Mutating a nanobody against a bacterial DUF3105 domain-containing protein

The target, a bacterial DUF3105 domain-containing protein: MERDAGHERGSMLVQYNCRSYECGEDLVDKLTAVVSSYPPQVYLAPYPTMDAKIALAAPGKLLLLKAFDEDKIRGFIDANMDR

The starting nanobody: EVQLVESGGGLVQPGGSLRLSCAASGRTDRIFEMAWFRQAPGQEREFVAGIIWGGGFTLYADSVRGRFTNSRDNSKNTLYLQMNSLRAEDTAVYYCAAFRLRGGPEDGVPNDYNYWGQGTLVTVSS

Backbone model:
């Protein structure tokens, strides 16, 4: 059984890999700013071993991004929140 | 290629429990997420539960939250769904699905899972 708090938290997860990919100086700050504008069920966490720089996961949906794109990130969150 | 094989389906009374298994084999490196979906007769297939393979973060449909638990075997590549407090509306064919990354980020793709099992039938009936 997985004991991660993710069982009960966040209907949506935003993740980044700045170990394997170049994130520049501000990717995490920009992601944090977007995620902080949403309720706590939108969660931001690193995933330093994933084969993507940015991933958004909601129940049954996944979006991968090569670079920060605020409109795509907000569009995904808005479309999939409370699913 | 990834092969997914579900097992553990069957007939159970309301209030009962059942544990489903999904064994993954083949090219299982780079699996990002594995998930359970279900489809009842006359209904669209719906997400049930998912687990992000790195970190073990789980996502649940609201209809099963608190009753179903996703987990994985430490020996890897097997996903379990523990279903408790089963109800008639849980009757469905349950499918295992996987999302495997294919050599780099896939920008802008609203994502269907790219590997699916054949399904296992769960019937909740008195």

The site spanned the target's Leu62–Leu64 strand, a neighbouring patch of Tyr47, Met50 and Ala55, and loops carrying His7, Asp51 and Gly60. The nanobody laid CDR3 along the strand, set CDR1 against the patch and Asp51, and added contacts from CDR2 and its framework. All structures and binding effects here were computed, not measured. Numbering is sequential along each chain, not an antibody scheme. Every mutation was in the binder and was made on the running best, initially the starting nanobody.

Trial 1. Phe32Trp+Thr58Ala+Gly104Tyr altered all three CDRs. Phe32 had packed against the target's Tyr47, Met50, Ala55 and Leu62, Thr58 had grazed its Gly6 and His7, and Gly104 had no steady partner. This binder was predicted to underperform the running best. It had no reliable pose. Tryptophan may have overfilled the patch, but the three effects could not be separated.

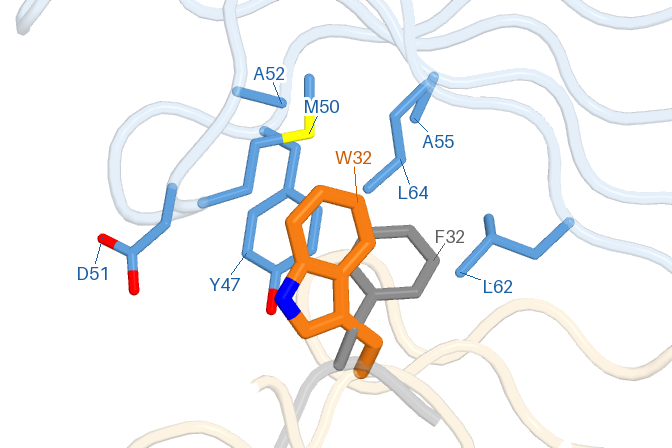
Phe32Trp beside target Tyr47, Met50, Ala55 and Leu62, with the old side chain gray, the new one orange and target residues blue. Here and below, any dashes link polar atoms that lie close in one sampled model; only those that persist from model to model count as bonds in the text.

Trial 2. Trp53Phe shrank a CDR2 ring that had only brushed the target's Tyr47. With it in place, predicted binding stayed level. Phenylalanine made the same light contact, suggesting that the larger ring had added little.

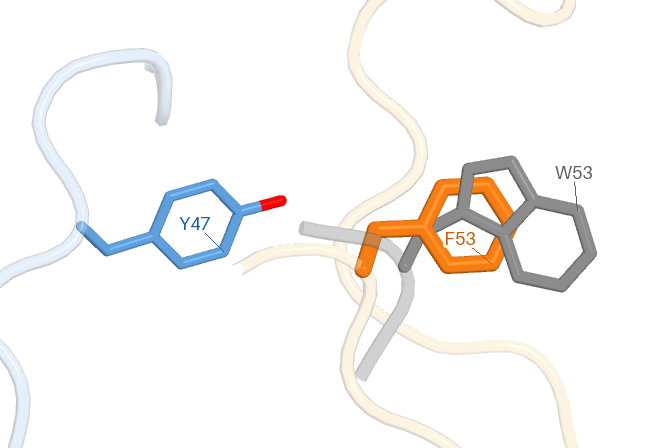
Trp53Phe beside target Tyr47.

Trial 3. Ile52Thr+Leu59Gln made two CDR2 residues polar. Ile52 had rested on the target's Tyr47, and Leu59 on its Ala57 and Ala58. The variant was expected to come out behind the running best. Its placement was uncertain. Burying polar groups against a largely nonpolar surface was a plausible cost, at either position or both.

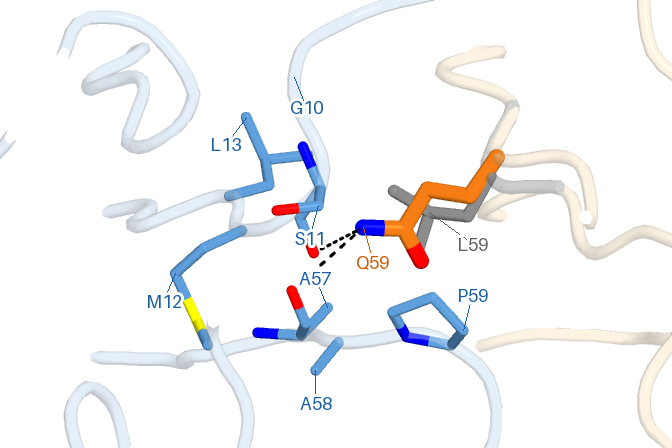
Leu59Gln near target Ala57, Ala58 and Pro59.

Trial 4. Thr58Ser+Pro105Arg changed a CDR2 residue that had grazed the target's Gly6 and His7, and a CDR3 residue with no steady contact. Predicted affinity held steady. Ser58 formed a backbone-to-backbone hydrogen bond with target His7, evidently for little net gain, and Arg105 found no lasting partner.

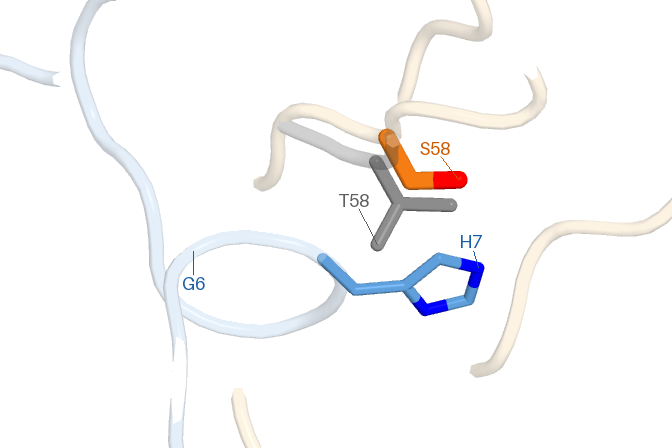
Thr58Ser beside target Gly6 and His7.

Trial 5. Asn111Thr replaced a CDR3 residue that had packed on the target's Leu62 and bonded to its backbone through both main chain and side chain. The mutation made modelled binding no different. Thr111 kept only the main-chain hydrogen bond, so the asparagine side chain appeared dispensable.

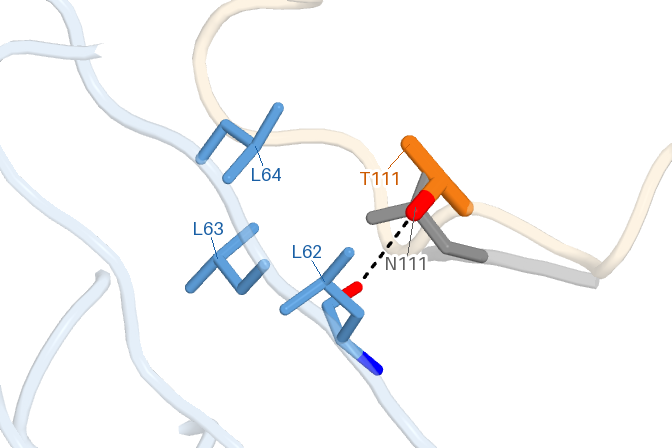
Asn111Thr beside target Leu62, Leu63 and Leu64.

Trial 6. Tyr113Val removed a CDR3 ring that had lain on the target's Gly60. Our model estimated that it diminished binding. No dependable pose emerged. Glycine leaves its backbone open to a flat ring, and valine was probably too short to cover it.

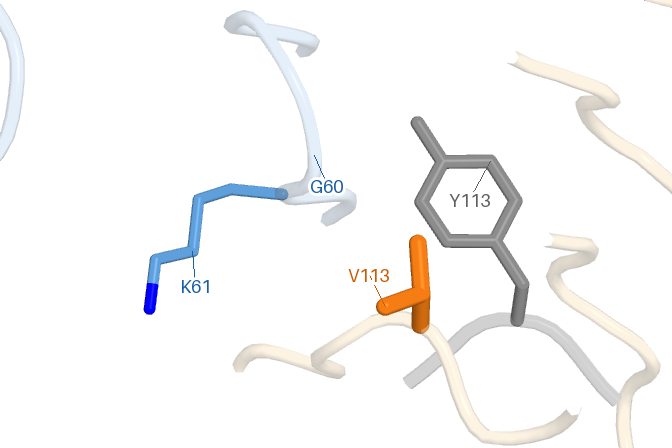
Tyr113Val beside target Gly60 and Lys61.

Trial 7. Tyr113Asp put an acid in place of the same ring over target Gly60. This binder was predicted to underperform the running best. It too could not be placed reliably. Since nonpolar and charged replacements had fared alike, loss of the ring was the likeliest shared cause.

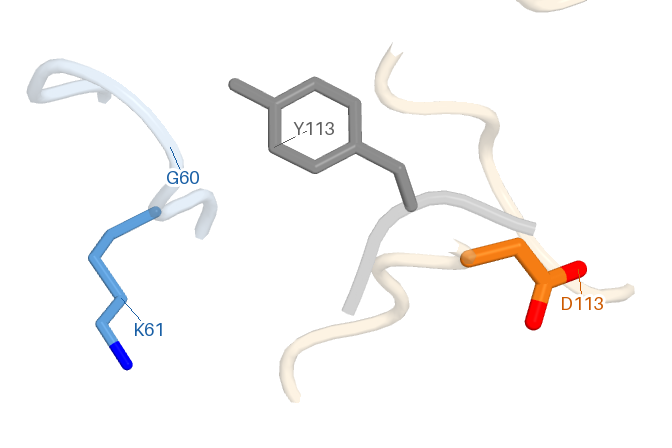
Tyr113Asp beside target Gly60 and Lys61.

Trial 8. Gly54Glu+Leu59Asp+Tyr113Lys introduced three charges. Gly54 had made a backbone hydrogen bond to the target's Tyr47, Leu59 had packed on its Ala57 and Ala58, and Tyr113 had covered its Gly60. With these in place, predicted binding fell sharply. The pose was unresolved. Charges desolvated against uncharged surfaces may have compounded the loss of the ring.

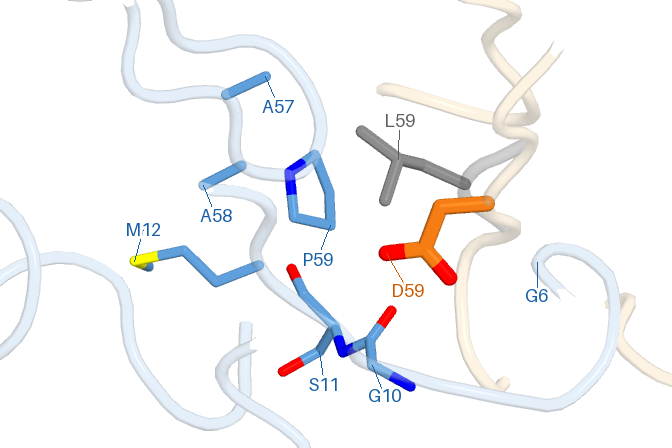
Leu59Asp near target Ala57, Ala58 and Pro59, with the variant laid onto the earlier design's pose.

Trial 9. Trp53Phe+Phe99Val+Asn111Thr combined two earlier mutations with another in CDR3. Trp53 had brushed the target's Tyr47, while Phe99 and Asn111 had packed on its Leu62, Asn111 also hydrogen bonding there. The variant was expected to come out ahead, and it became the running best. Phe53 still brushed Tyr47, Val99 and Thr111 both packed on Leu62, and Thr111 kept the main-chain bond. The binder's Asp107 gained a hydrogen bond to the backbone of target Lys66. Smaller side chains may have let CDR3 settle along the strand, though Phe99Val was never tried alone and the gain belonged to the combination.

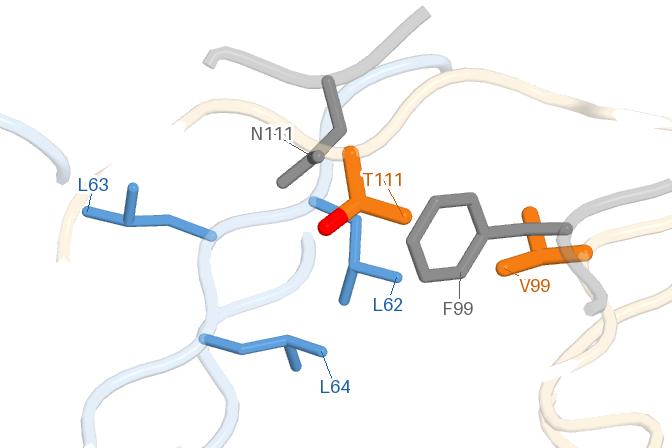
Asn111Thr and Phe99Val beside target Leu62, Leu63 and Leu64.

Trial 10. Arg30Lys+Phe32Tyr changed CDR1, where Arg30 had formed a salt bridge with the target's Asp51 and Phe32 had sat among its Tyr47, Met50, Ala55 and Leu62. Predicted affinity improved, and both mutations were carried forward. Lys30 preserved the bridge. Tyr32 kept the ring's contacts, hydrogen bonded to target Gln15, and packed on that residue and target Ala57. The binder's Gly103 also gained a backbone bond to Asp51. A hydroxyl finding a polar partner beside a nonpolar patch was an attractive explanation, although neither mutation was isolated.

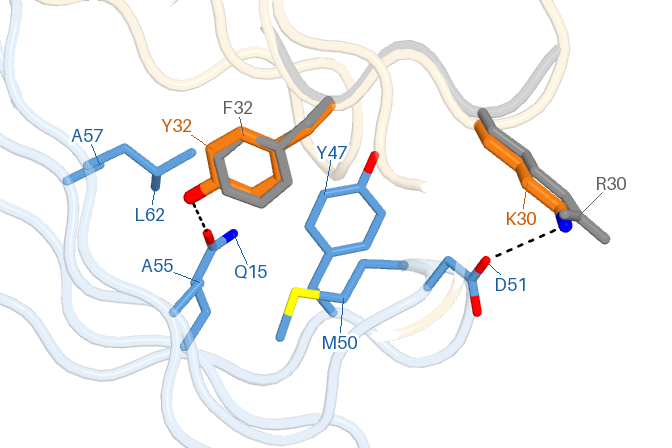
Phe32Tyr and Arg30Lys among target Gln15, Tyr47, Met50, Asp51 and Leu62.

Trial 11. Gly56Asp+Pro105Ala altered a CDR2 glycine with no steady partner and a CDR3 proline that by then packed on the target's Leu64. The pair made modelled binding no different. Asp56 only skimmed target Arg3, and Ala105 lightly touched Leu64. Both positions seemed peripheral.

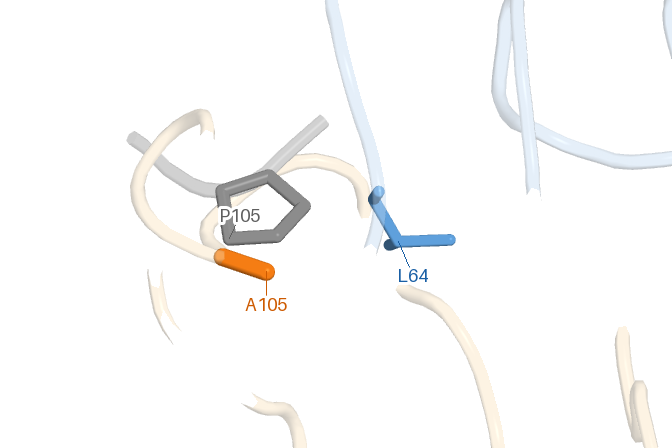
Pro105Ala beside target Leu64.

Trial 12. Lys30Arg+Tyr32Ile+Gly56Asp changed the salt-bridge partner of target Asp51, the ring that had filled the patch and bonded to target Gln15, and the uncontacted CDR2 glycine. Our model estimated that they greatly diminished binding. Arg30 kept the bridge and Asp56 made no steady contact, but Ile32 reached only target Leu62 and Leu64. The binder also lost backbone bonds from Gly54 to target Tyr47 and from Gly103 to Asp51, and a salt bridge from Asp62 to target Arg9. Suspicion fell on Tyr32Ile, since isoleucine offers neither a broad face nor a hydroxyl and the other two residues had been tolerated before.

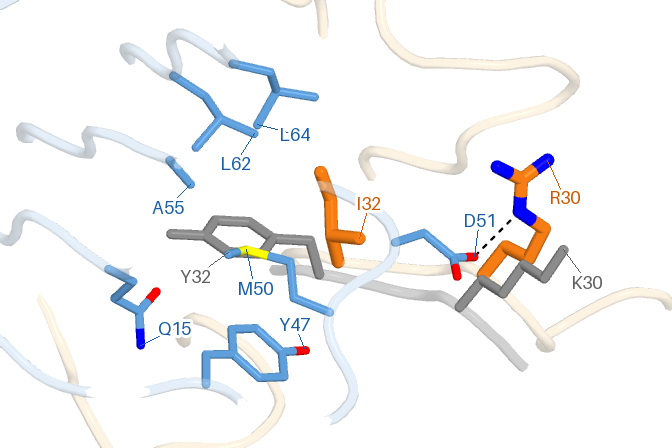
Tyr32Ile and Lys30Arg among target Gln15, Tyr47, Met50, Asp51, Leu62 and Leu64.

Trial 13. Thr58Pro changed a CDR2 residue that had been grazing the target's Asp4 and Gly6. This binder was predicted to outbind the running best, and replaced it. Pro58 packed on target Gly6 and His7, and the binder's Phe53 gained a backbone hydrogen bond to target Tyr47, although Ile52 and Leu59 each gave up some packing. Proline probably supplied a snug surface for the target's N-terminal loop and may have stiffened CDR2.

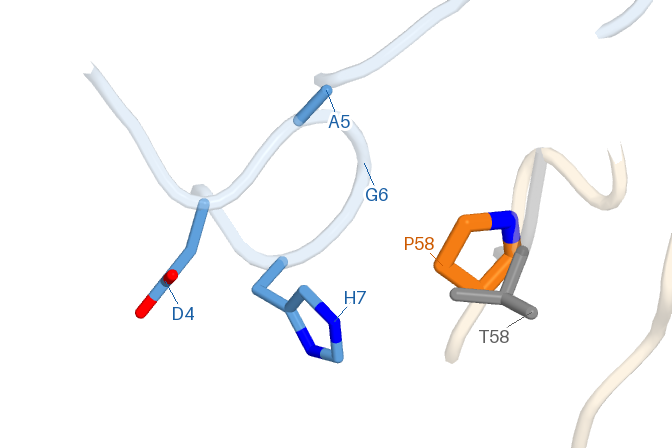
Thr58Pro beside target Asp4, Ala5, Gly6 and His7.

Trial 14. Glu33Ala+Asp107Pro+Asn114Asp changed two residues without steady contacts, along with CDR3's Asp107, which had packed on the target's Leu65 and Lys66 and bonded to the Lys66 backbone. With these in place, predicted binding fell steeply. The pose shifted, Pro107 retained only packing on Lys66, and the binder's Lys30 and Tyr32 lost packing on target Asp51 and Met50, respectively. Ala33 and Asp114 remained out of steady contact. Proline may have distorted CDR3, though this trial alone could not assign the cause.

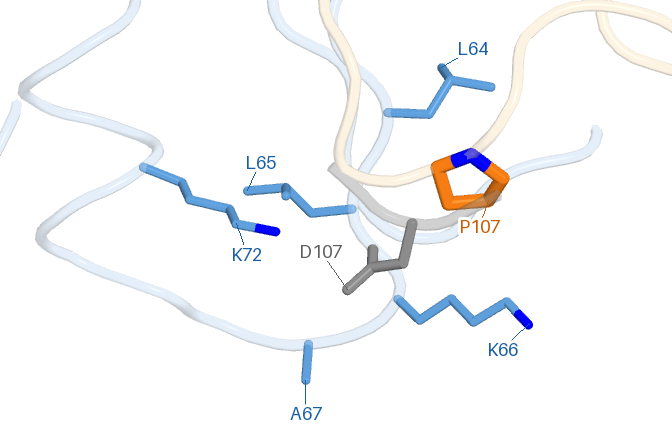
Asp107Pro near target Leu64, Leu65, Lys66 and Ala67.

Trial 15. Asp107Pro alone replaced the same aspartate against target Leu65 and Lys66. It was expected to come out far behind the running best. No trustworthy pose remained, and this mutation was enough for a large predicted loss. Proline restricts the backbone and lacks an amide hydrogen, so it may have disturbed the adjacent Gly108, whose main chain had paired with target Leu64.

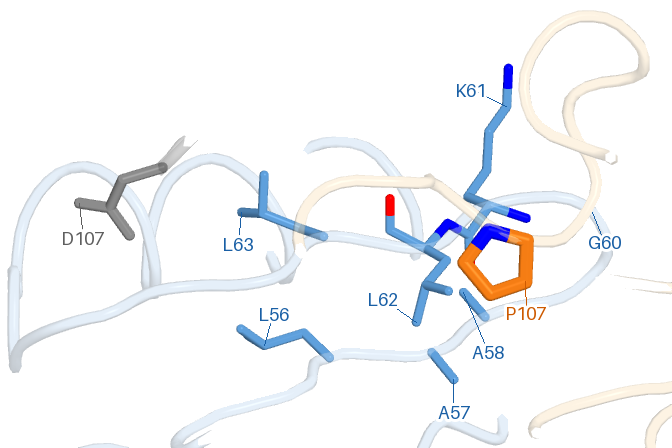
Asp107Pro with target Gly60, Lys61, Leu62 and Leu63, the variant laid onto the earlier design's pose.

Trial 16. Phe53Ile+Pro105Asp+Tyr113Pro changed CDR2 and CDR3. Phe53 had made a backbone bond to the target's Tyr47, Pro105 had skimmed its Lys66, and Tyr113 had covered its Gly60. Predicted affinity declined sharply. The binder could not be placed with confidence. Removing the Tyr113 ring probably contributed again, while the other mutations' shares stayed unknown.

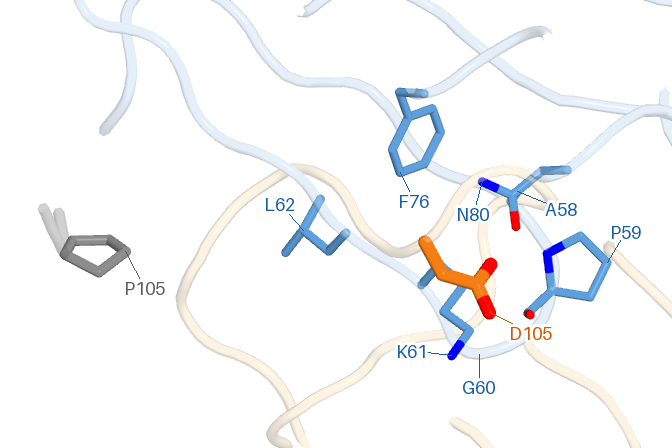
Pro105Asp with target Pro59, Gly60, Lys61 and Leu62, the variant laid onto the earlier design's pose.

Trial 17. Ile31Leu+Gly54Ala+Leu101Met made a modest change in each CDR. Ile31 and Gly54 had lightly touched the target's Tyr47, and Leu101 had packed on its Asp51. Together they made modelled binding weaker. Leu31 still brushed Tyr47, Ala54 packed on it, and Met101 spread over target Met50, Asp51, Ala52 and Leu64. However, the binder's Tyr32 lost Met50 and Phe53 lost its bond to Tyr47. The new contacts may have displaced more useful ones.

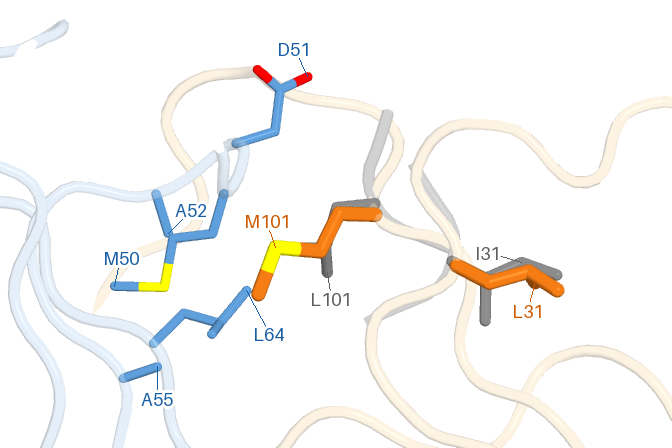
Leu101Met and Ile31Leu near target Met50, Asp51, Ala52 and Leu64.

Trial 18. Asp107Glu lengthened the acid that had packed on target Leu65 and Lys66 and bonded to the Lys66 backbone. Our model estimated that it did not change binding. Glu107 kept only the Lys66 packing, while the binder's Arg65 gained a hydrogen bond to the backbone of target Glu8. The bond to Lys66 thus seemed expendable, suggesting that proline's cost had come from its backbone constraint or the missing charge.

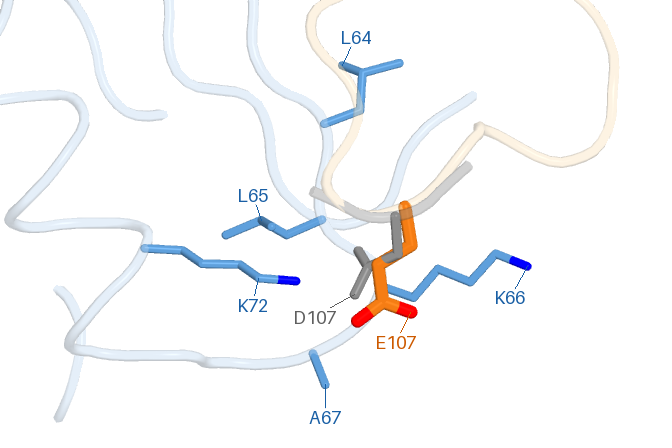
Asp107Glu near target Leu64, Leu65, Lys66 and Ala67.

The overall best came from trial 13 and carried Arg30Lys+Phe32Tyr+Trp53Phe+Thr58Pro+Phe99Val+Asn111Thr. It had a confidently modelled interface and was predicted to bind far better than the start.

Its sequence: EVQLVESGGGLVQPGGSLRLSCAASGRTDKIYEMAWFRQAPGQEREFVAGIIFGGGFPLYADSVRGRFTNSRDNSKNTLYLQMNSLRAEDTAVYYCAAVRLRGGPEDGVPTDYNYWGQGTLVTVSS

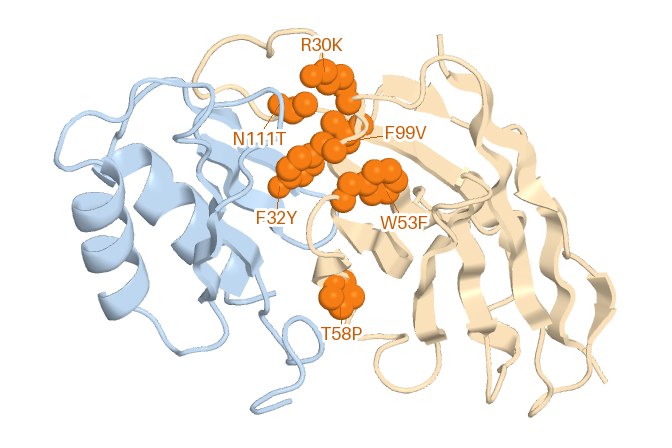
The whole final complex, with the target pale blue, the binder pale orange and side chains that differ from the start as orange spheres.

Against this target, the predictions favored aromatic rings at two binder positions: tyrosine at 32, covering the target's Tyr47–Met50–Ala55–Leu62 patch and bonding to its Gln15, and tyrosine at 113, over its Gly60. They favored a CDR3 whose main chain paired with target Leu64 and Leu62 through Gly108 and Thr111, with compact side chains at 99 and 111 and either acid at 107. Lysine or arginine at binder position 30 could bridge to target Asp51. In CDR2, they favored proline at 58 against target Gly6 and His7 and, on evidence from combined mutations only, nonpolar residues at 52 and 59 and glycine at 54. The binder's Phe57 and framework residues Phe47, Tyr60, Asp62 and Arg65 also made contacts but were never varied.

The clearest things to avoid, by these predictions, were proline at binder position 107 and loss of the ring at 113. Less certainly, they disfavored isoleucine or tryptophan at 32, polar or charged groups facing the target's Ala57 and Ala58, and extra packing gained at the expense of existing contacts around its Tyr47 and Met50.